Side-chain replacements in a nanobody against a bacterial aldolase

The target was the bifunctional 4-hydroxy-2-oxoglutarate aldolase/2-dehydro-3-deoxy-phosphogluconate aldolase from Actinomycetota.

Target sequence: MIDLRTIAILRDFGPERSRTYAERCWAAGMDLVEVPVQGEAGWSSLEAVADAAAGRAFGAGTVLSTDDAKHAIDLGASVLISPGTDPIILELAASRGVVALPGVMTPSDVSVAVQHGVGAVKLFPASVVGPAWISALSGPFPGVGVVAVGGIGIGNAADYLRAGAVGVGFGGSVVELLETEDPADVVAGLHGLIRPPR

Starting nanobody, numbered sequentially along its chain: EVQLVESGGGLVQAGGSLRLSCAASGSVSNVLAVGWYRQAPGKQRVVVASIFIGGILYYSNSVKGRFTISRDNAKNTVYLQMNSLKPEDTAVYYCWLRKNYFSPYWGQGTQVTVSS

Structure prediction before any mutation:
């Protein structure tokens, strides 16, 4: 069973740093390590995280084609994350029994995602639209979870969770989270703000 | 901790009807969505019909007017009534159920074969 309350997005770290940071993110109790698959460096980084996972959850980010999706699944990714909503990728994920987290910015994007059976969407970039978007979505889409990604850090993650987000994703700001006195306490605190499904 | 068991598949002539059942057992409270997917040979698994929280229904365009999804909460069972079946409806039909936002439960699938 996959949960995505906290996602660490390790963009452009390279394979050695991705492995090291993935271990620290899992040790802090983050639910998922995501590696964007852009170029040879991105794929090498995903491979390094996959090698280190030992049953811990990881996903591929910036999945823009079915070839990328298949490659990531073959490496053991349990989550496919994309910046937009592509029904072909959602259908492939369903066929392969993996979780898809499509990016949205509009109710139309959400409607397409829901019609293809997803239970949650990625609001991206979250800081551009603000946490009020999440509160507003719950009216027409009460059963859809929102994971806020883009411009999220320690200073604002709680705002999105209090607005009803079911998860948050940290990009480069994950480094700041890991440099706090007690990263595990920070992660546990964020998890405690998430309301259960109704 | 949820198990889904489909039944009701089989061989039917074009124009005929079948009713699929999906019995859910285990921790079946707080369901966010239930429904049916199908996978034709060599194709991806695609949504057929769904019931979302609040009773909101979805049907794919290829089955609208021919298929009806329903549920019996007392029996924890989801049904798919399939009328006016066509050879292109031939597929493995999978029940699915969502209790959390991220990971659905899947049934094993039941074969539906529509002969011309």
């Amino acid at each position: 069973m996959i949960d995505l309350r906290t996602i660490a997005i390790l963009r452009d770290f390279g394979p050695e740093r991705s492995r090291t940071y993935a271990e620290r993110c899992w040790a802090a109790g983050m639910d998922l390590v995501e590696v964007p698959v852009q170029g040879e460096a991105g794929w090498s980084s995903l491979e390094a995280v996959a090698d280190a996972a030992a049953g811990r959850a990881f996903g591929a980010g910036t999945v823009l084609s079915t070839d990328d999706a298949k490659h990531a699944i073959d490496l053991g990714a349990s989550v496919l994350i994309s910046p937009g909503t592509d029904p072909i990728i959602l259908e492939l994920a369903a066929s392969r029994g993996v979780v898809a987290l499509p990016g949205v910015m509009t109710p139309s994007d959400v409607s397409v995602a829901v019609q293809h059976g997803v239970g949650a969407v990625k609001l991206f970039p979250a800081s551009v639209v603000g946490p009020a978007w999440i509160s507003a979505l719950s009216g027409p889409f009460p059963g859809v979870g929102v994971v806020a990604v883009g411009g999220i850090g320690i200073g604002n993650a709680a705002d999105y969770l209090r607005a009803g987000a079911v998860g948050v994703g940290f990009g480069g700001s994950v480094v700041e989270l890991l440099e706090t006195e007690d990263p595990a306490d920070v992660v546990a605190g964020l998890h405690g703000l998430i309301r259960p499904p109704r | 901790e949820v198990q889904l068991v489909e039944s009701g598949g089989g061989l039917v002539q074009a124009g005929g009807s079948l009713r699929l059942s999906c019995a859910a057992s285990g921790s079946v409270s707080n369901v966010l969505a239930v429904g049916w997917y199908r996978q034709a040979p060599g194709k991806q698994r695609v949504v057929v019909a769904s019931i979302f929280i609040g009773g909101i229904l979805y049907y794919s365009n290829s089955v609208k007017g021919r298929f009806t999804i329903s549920r019996d909460n007392a029996k924890n069972t989801v049904y798919l009534q399939m009328n006016s079946l066509k050879p292109e409806d031939t597929a493995v039909y999978y029940c699915w159920l969502r209790k959390n936002y991220f990971s659905p439960y899947w049934g094993q699938g039941t074969q539906v074969t529509v002969s011309s």

Every structure and verdict here came from computational prediction, and no affinity was measured.

We began with L32I/Y58H/S103K/Y105D. The binder's L32 lay against target P197 and its Y58 against Q115, while S103 hydrogen-bonded to the backbone of I2 and Y105 covered M1. The set was predicted to be deleterious, so the starting design remained the baseline. I32 added target G143, H58 shifted to V114, and K103 turned toward G97 and V99. With D105 making no lasting contact, both holds on the target's N-terminus were gone, a plausible source of the loss.

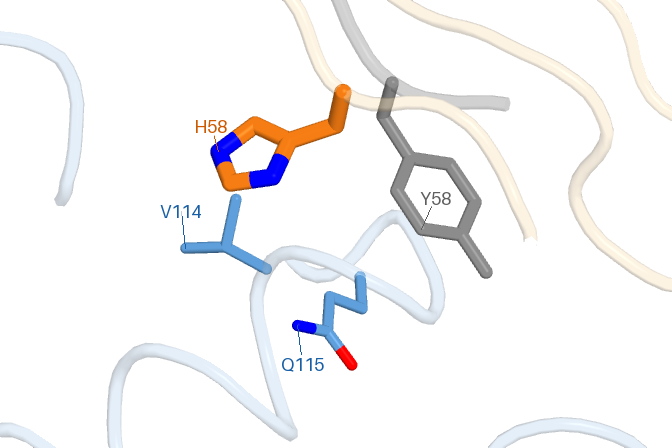
Y58H beside target V114 and Q115, with the old side chain gray, the new one orange and the target's residues blue. In every panel, a dashed line is a polar contact in that particular model; some don't hold up in repeat predictions, and the text doesn't count them.

Next came F52Y/S103T. The binder's F52, in CDR2, rested on target V114 in a helix, and S103, in CDR3, made that bond to I2. Conservative as they looked, these replacements were computed to be strongly unfavorable and were dropped. The nanobody could not be placed reliably, leaving no contacts to explain why.

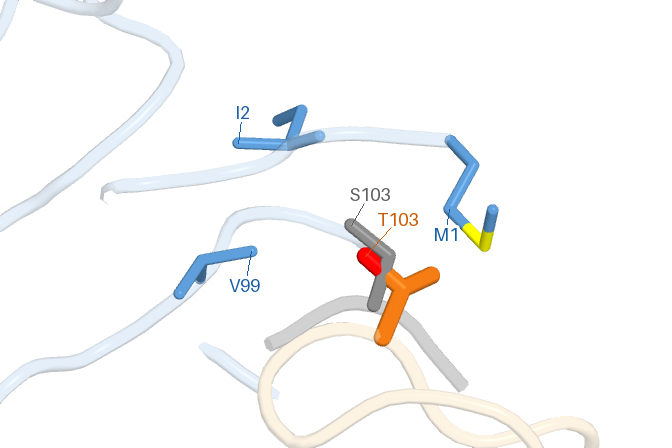
S103T with target M1, I2 and V99.

Step three was F52I/N100I/Y101L/F102H. Besides F52, it changed binder N100, which grazed target M1 and I2, and two well-connected CDR3 aromatics. Y101 lay across target G119, V144, G145, V166 and P197, with a backbone-to-backbone hydrogen bond to A120, and F102 sat among D3, L4, A120 and V147. The prediction was severely deleterious, and the baseline stood. No dependable complex emerged. Smaller or more polar side chains may have covered this largely nonpolar surface poorly.

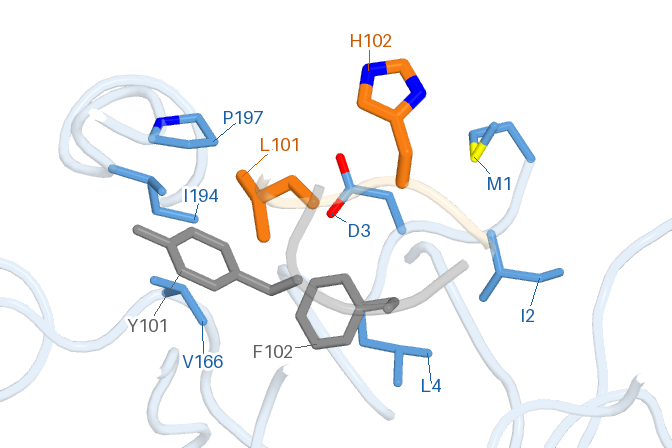
Y101L/F102H, overlaid on the earlier pose, near target M1, I2, D3, L4, V166 and P197.

We then had F52Y/I53L/S103T, which took the pair from step two and also replaced binder I53, a residue just brushing target P142, G143 and R198. This was computed to be highly unfavorable and was set aside. The binding mode was uncertain, and since the pair had already fared badly, we learned little about leucine.

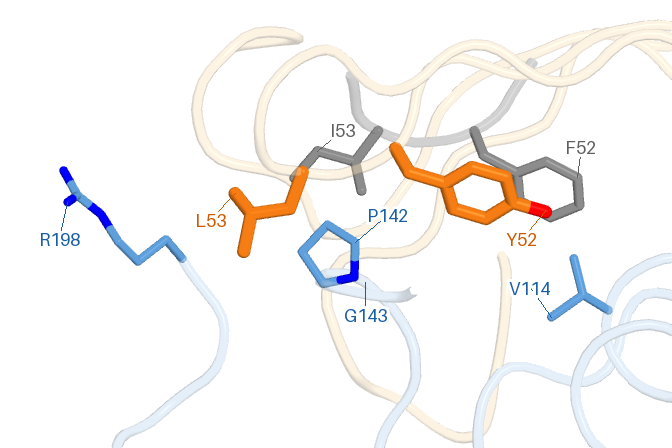
F52Y/I53L with target V114, P142, G143 and R198.

In Y58K/N100Y, the binder exchanged the ring lying on target Q115 for a lysine, and the asparagine skimming M1 and I2 for a tyrosine. A large deleterious effect was predicted, and neither was kept. Without a trustworthy structure, we could only suspect that the new charge or the added bulk was hard to accommodate.

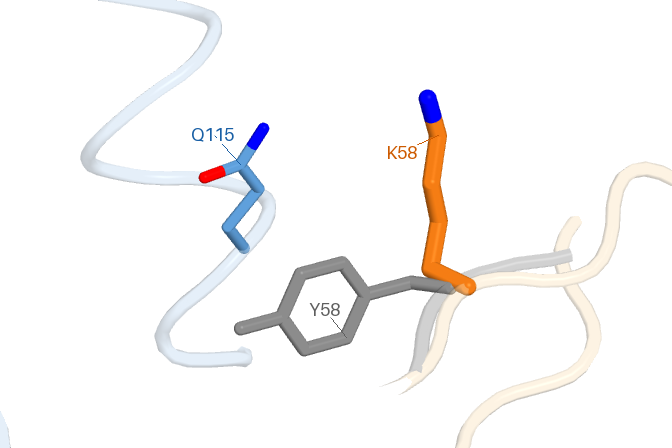
Y58K, overlaid on the earlier pose, beside target Q115.

Step six, F52Y/N100S, added a hydroxyl to the binder's ring on target V114 and shortened the side chain near M1 and I2. It was computed to be very unfavorable, leaving the baseline unchanged. The model settled on no convincing arrangement, and the original contacts offered no clear reason.

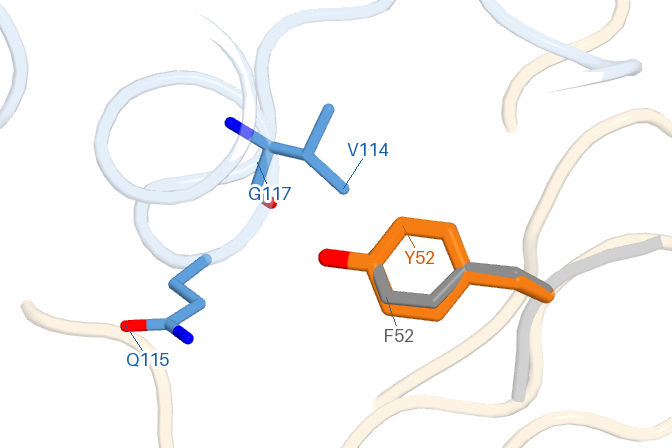
F52Y, overlaid on the earlier pose, near target V114, Q115 and G117.

S29D/I53P/L57I/N100Y involved the binder's periphery. S29 and L57 had no persistent contact, I53 was at the fringe of target P142, G143 and R198, and N100 was at the fringe of M1 and I2. The combination was predicted to be heavily deleterious and was discarded. No credible complex was found. Proline might have distorted CDR2, although the tyrosine shared with step five was also a suspect.

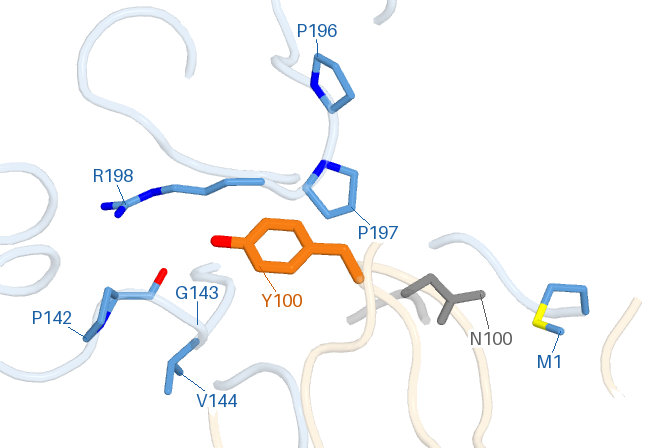
N100Y, overlaid on the earlier pose, with target M1, P142, G143, V144, P197 and R198.

That brought us to V34M/F52Y. The binder's V34, in CDR1, made no regular contact with the target, and F52 lay on V114. This pair was predicted to be beneficial and became the baseline. Y52 stayed on V114 and gained hydrogen bonds to the backbone of V114 and V118, where the target's helix gives way to a loop. M34 still made no steady contact. The new bonds probably helped, but the same tyrosine had appeared in three unfavorable variants, so methionine may have supported it from within the nanobody.

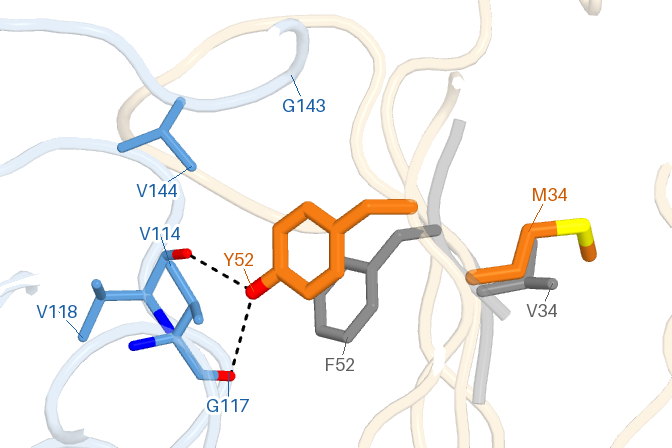
V34M/F52Y with target V114, G117, V118, G143 and V144.

On that baseline we tested R98V/Y101S. The binder's R98 hydrogen-bonded to the backbone of target G117 and leaned on V118 and G119, while Y101 spanned the surface from G119 to P197. The result was computed to be sharply unfavorable, and both were rejected. The nanobody had no well-defined position. Valine cannot supply arginine's side-chain hydrogen bond, and serine covers far less surface than tyrosine, so either could have been responsible.

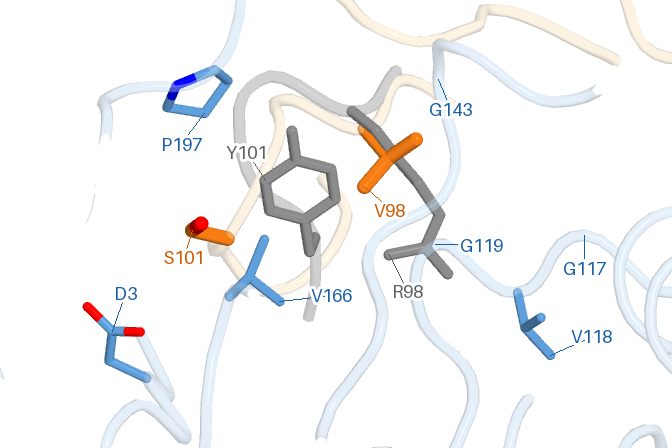
R98V/Y101S, overlaid on the earlier pose, near target G117, V118, G119, V166 and P197.

Step ten, M34V/I53P, restored the binder's original valine at a position without steady target contact and replaced I53, which now sat against target P142 and G143. It was predicted to be markedly deleterious, so M34 and I53 stayed. The placement was unreliable. That fitted a supporting role for methionine, but it equally fitted trouble from proline's rigid backbone.

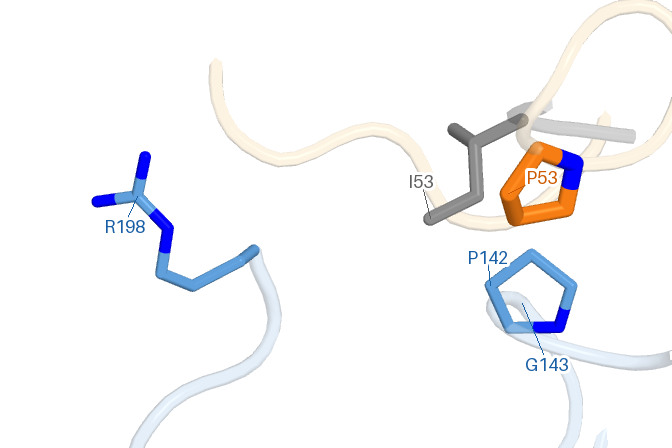
I53P, overlaid on the earlier pose, with target P142, G143 and R198.

Then came N30G/Y52R/Y101F/Y105R. The binder's N30 grazed target P197, Y52 bonded to V114 and V118, Y101 covered the patch around V144 and V166, and Y105 rested on M1. The calculation was strongly unfavorable, and the baseline held. With no secure structure, the causes could not be separated. Two arginines in place of rings on nonpolar residues seemed a poor match, so this did not show that Y101 needed its hydroxyl.

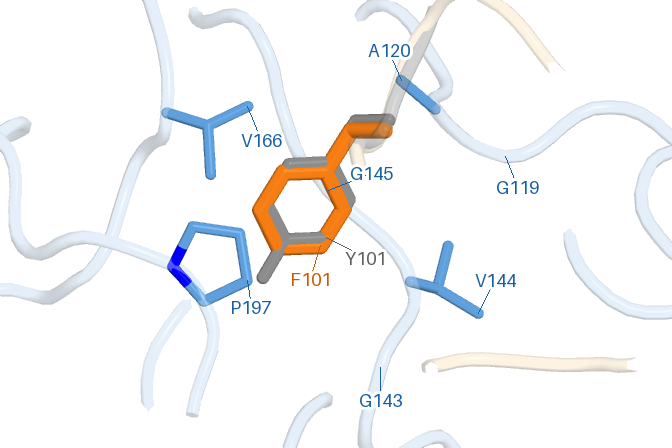
Y101F among target G119, A120, V144, G145, V166 and P197.

Y52F/I56H/Y101R/F102M removed the binder's hydroxyl near target V114 and V118, changed the isoleucine on P142, and replaced the CDR3 rings lying over V144 and V166 and over L4 and V147. These replacements were predicted to be deeply deleterious and went no further. The complex could not be modelled with confidence. Putting a charge on the nonpolar patch under Y101 was one likely cost among several.

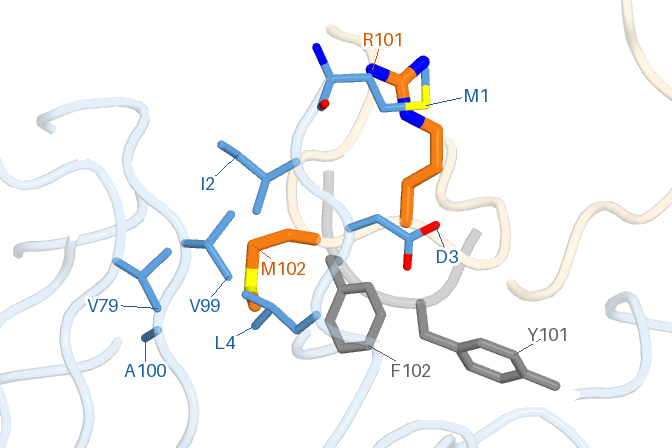
Y101R/F102M, overlaid on the earlier pose, near target M1, I2, D3, L4 and V99.

Step thirteen was K99I/N100S/S103T, all in the binder's CDR3. K99 only brushed target P197, N100 skimmed M1 and I2, and S103 touched M1 while bonding to the I2 backbone. The trio was computed to be favorable and was adopted as the baseline. T103 preserved both interactions, as its hydroxyl allowed, while I99 and S100 remained marginal. Elsewhere, binder Y52 gained target G117, V47 lost Q115, and I56 lost P142. These small shifts did not explain the gain. N100S and S103T had each appeared in unfavorable variants, so their effect apparently depended on the surrounding sequence.

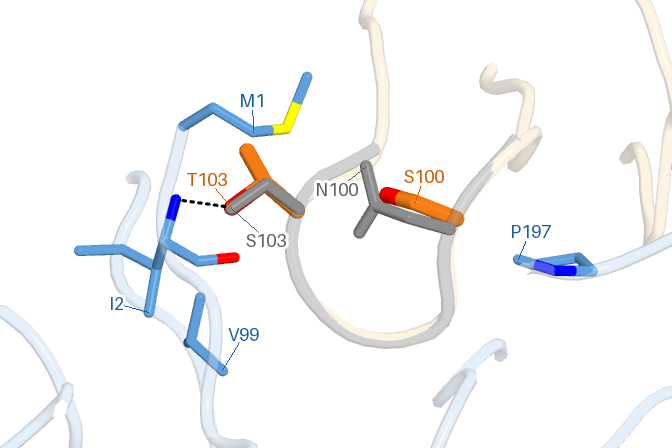
N100S/S103T with target M1, I2, V99 and P197.

We moved on to N30G/Y52W/I53L/Y58A. By now the binder's N30 bonded to the backbone of target P197 and touched R198. Y52 had its two backbone partners and lay on V114, G117 and V144, I53 met P142 and G143, and Y58 met Q115. The prediction was beneficial, giving us a new baseline.

W52 gave up the hydrogen bonds but spread across target V114, G117, V118, G119 and V144. L53 and A58 kept their predecessors' partners, and G30 only grazed P197 and R198. Meanwhile binder R98 lost V118, Y101 lost G119, and W106 lost A94. Glycines leave backbone exposed for a broad ring to lie on, so tryptophan may have repaid those losses, though it was never tested alone.

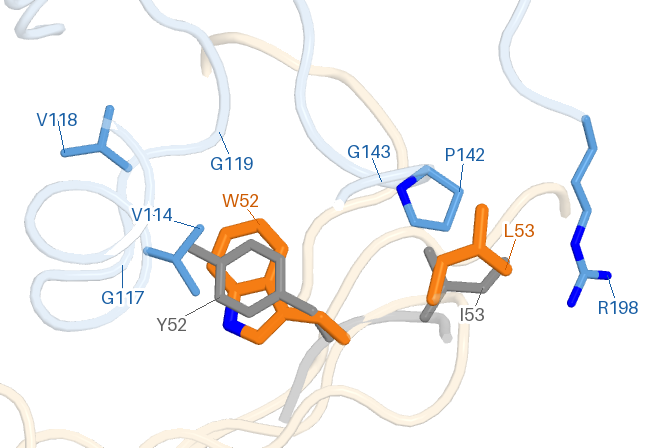
Y52W/I53L with target V114, G117, V118, G119, P142 and G143.

In G54D/A58F/S100T, the binder's G54 was just within reach of target P142, A58 lay on Q115, and S100 brushed M1. A large unfavorable effect was computed, and we kept the baseline. D54 remained marginal, F58 touched V114 as well as Q115, and T100 had no lasting contact. Binder R98 regained target V118, but I56 lost F141. The contacts hardly accounted for so large a drop. Perhaps CDR2 needed glycine's flexibility, or a ring at 58 crowded the tryptophan.

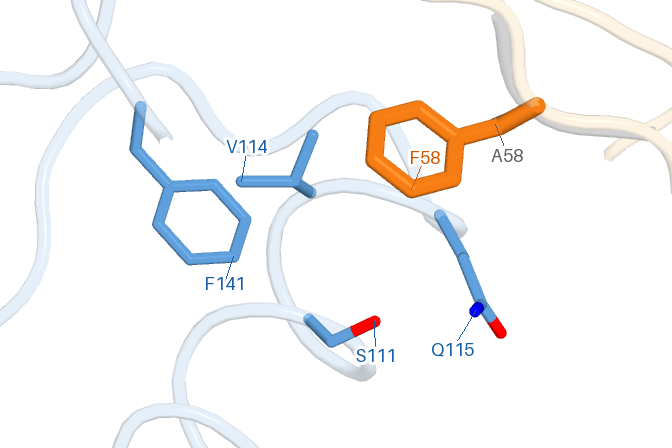
A58F with target S111, V114, Q115 and F141.

Step sixteen was I99S/F102L/T103S. The binder's I99 grazed target P197, F102 nestled among D3, L4, V99, A120, V147 and V166, and T103 held M1 and I2. This was predicted to be severely deleterious and was not carried forward. S99 stayed peripheral, L102 reached only I2, D3 and L4, and S103 lost the I2 bond. Binder Y101 regained target G119, but R45 lost its backbone bond to S95. Serine at 103 had bonded to I2 in earlier baselines, so the likelier cause was leucine failing to fill the hydrophobic site.

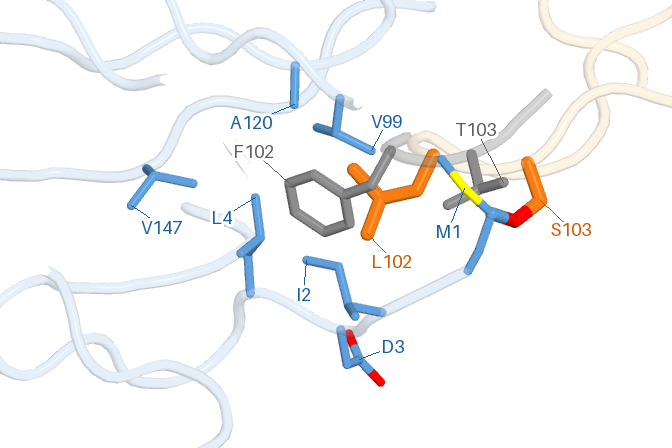
F102L/T103S with target M1, I2, D3, L4, V99, A120 and V147.

The best design overall was the one from step fourteen, carrying N30G/V34M/F52W/I53L/Y58A/K99I/N100S/S103T. It was computed to be far more favorable than the start, with a confidently modelled interface.

Final sequence: EVQLVESGGGLVQAGGSLRLSCAASGSVSGVLAMGWYRQAPGKQRVVVASIWLGGILAYSNSVKGRFTISRDNAKNTVYLQMNSLKPEDTAVYYCWLRISYFTPYWGQGTQVTVSS

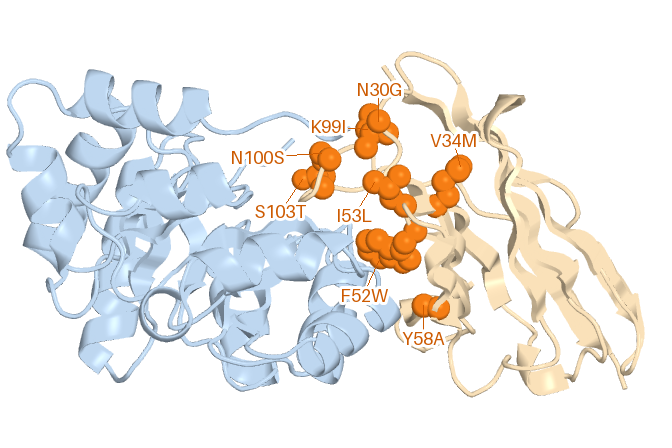
The final complex, with the target pale blue, the binder pale orange and side chains that differ from the start as orange spheres.

So what did this target want? The predictions favored aromatic coverage of its nonpolar surface: binder Y101 over V144, G145, V166 and P197, F102 among L4, V99, A120 and V147, and a large ring at 52, tryptophan in the best design, over V114 and the G117 to G119 loop. They also favored hydrogen bonds to the target's backbone, from binder R98 to G117, the Y101 main chain to A120, and a small hydroxyl side chain at 103 to I2, with Y105 covering M1.

Around that core, the favored designs had aliphatic residues at binder positions 53 and 56 near target F141 to G143, and kept M34 despite its lack of steady contact. Alanine sufficed at 58. The binder's framework Y37, Q44, R45 and V47 met the helical surface around target S95 and H116, but were never varied.

The predictions argued against replacing Y101 or F102, putting proline at 53 or tyrosine at 100, and introducing charges at 52, 54, 58, 103 or 105. Every replacement came with others, however, so these preferences were inferences from combinations.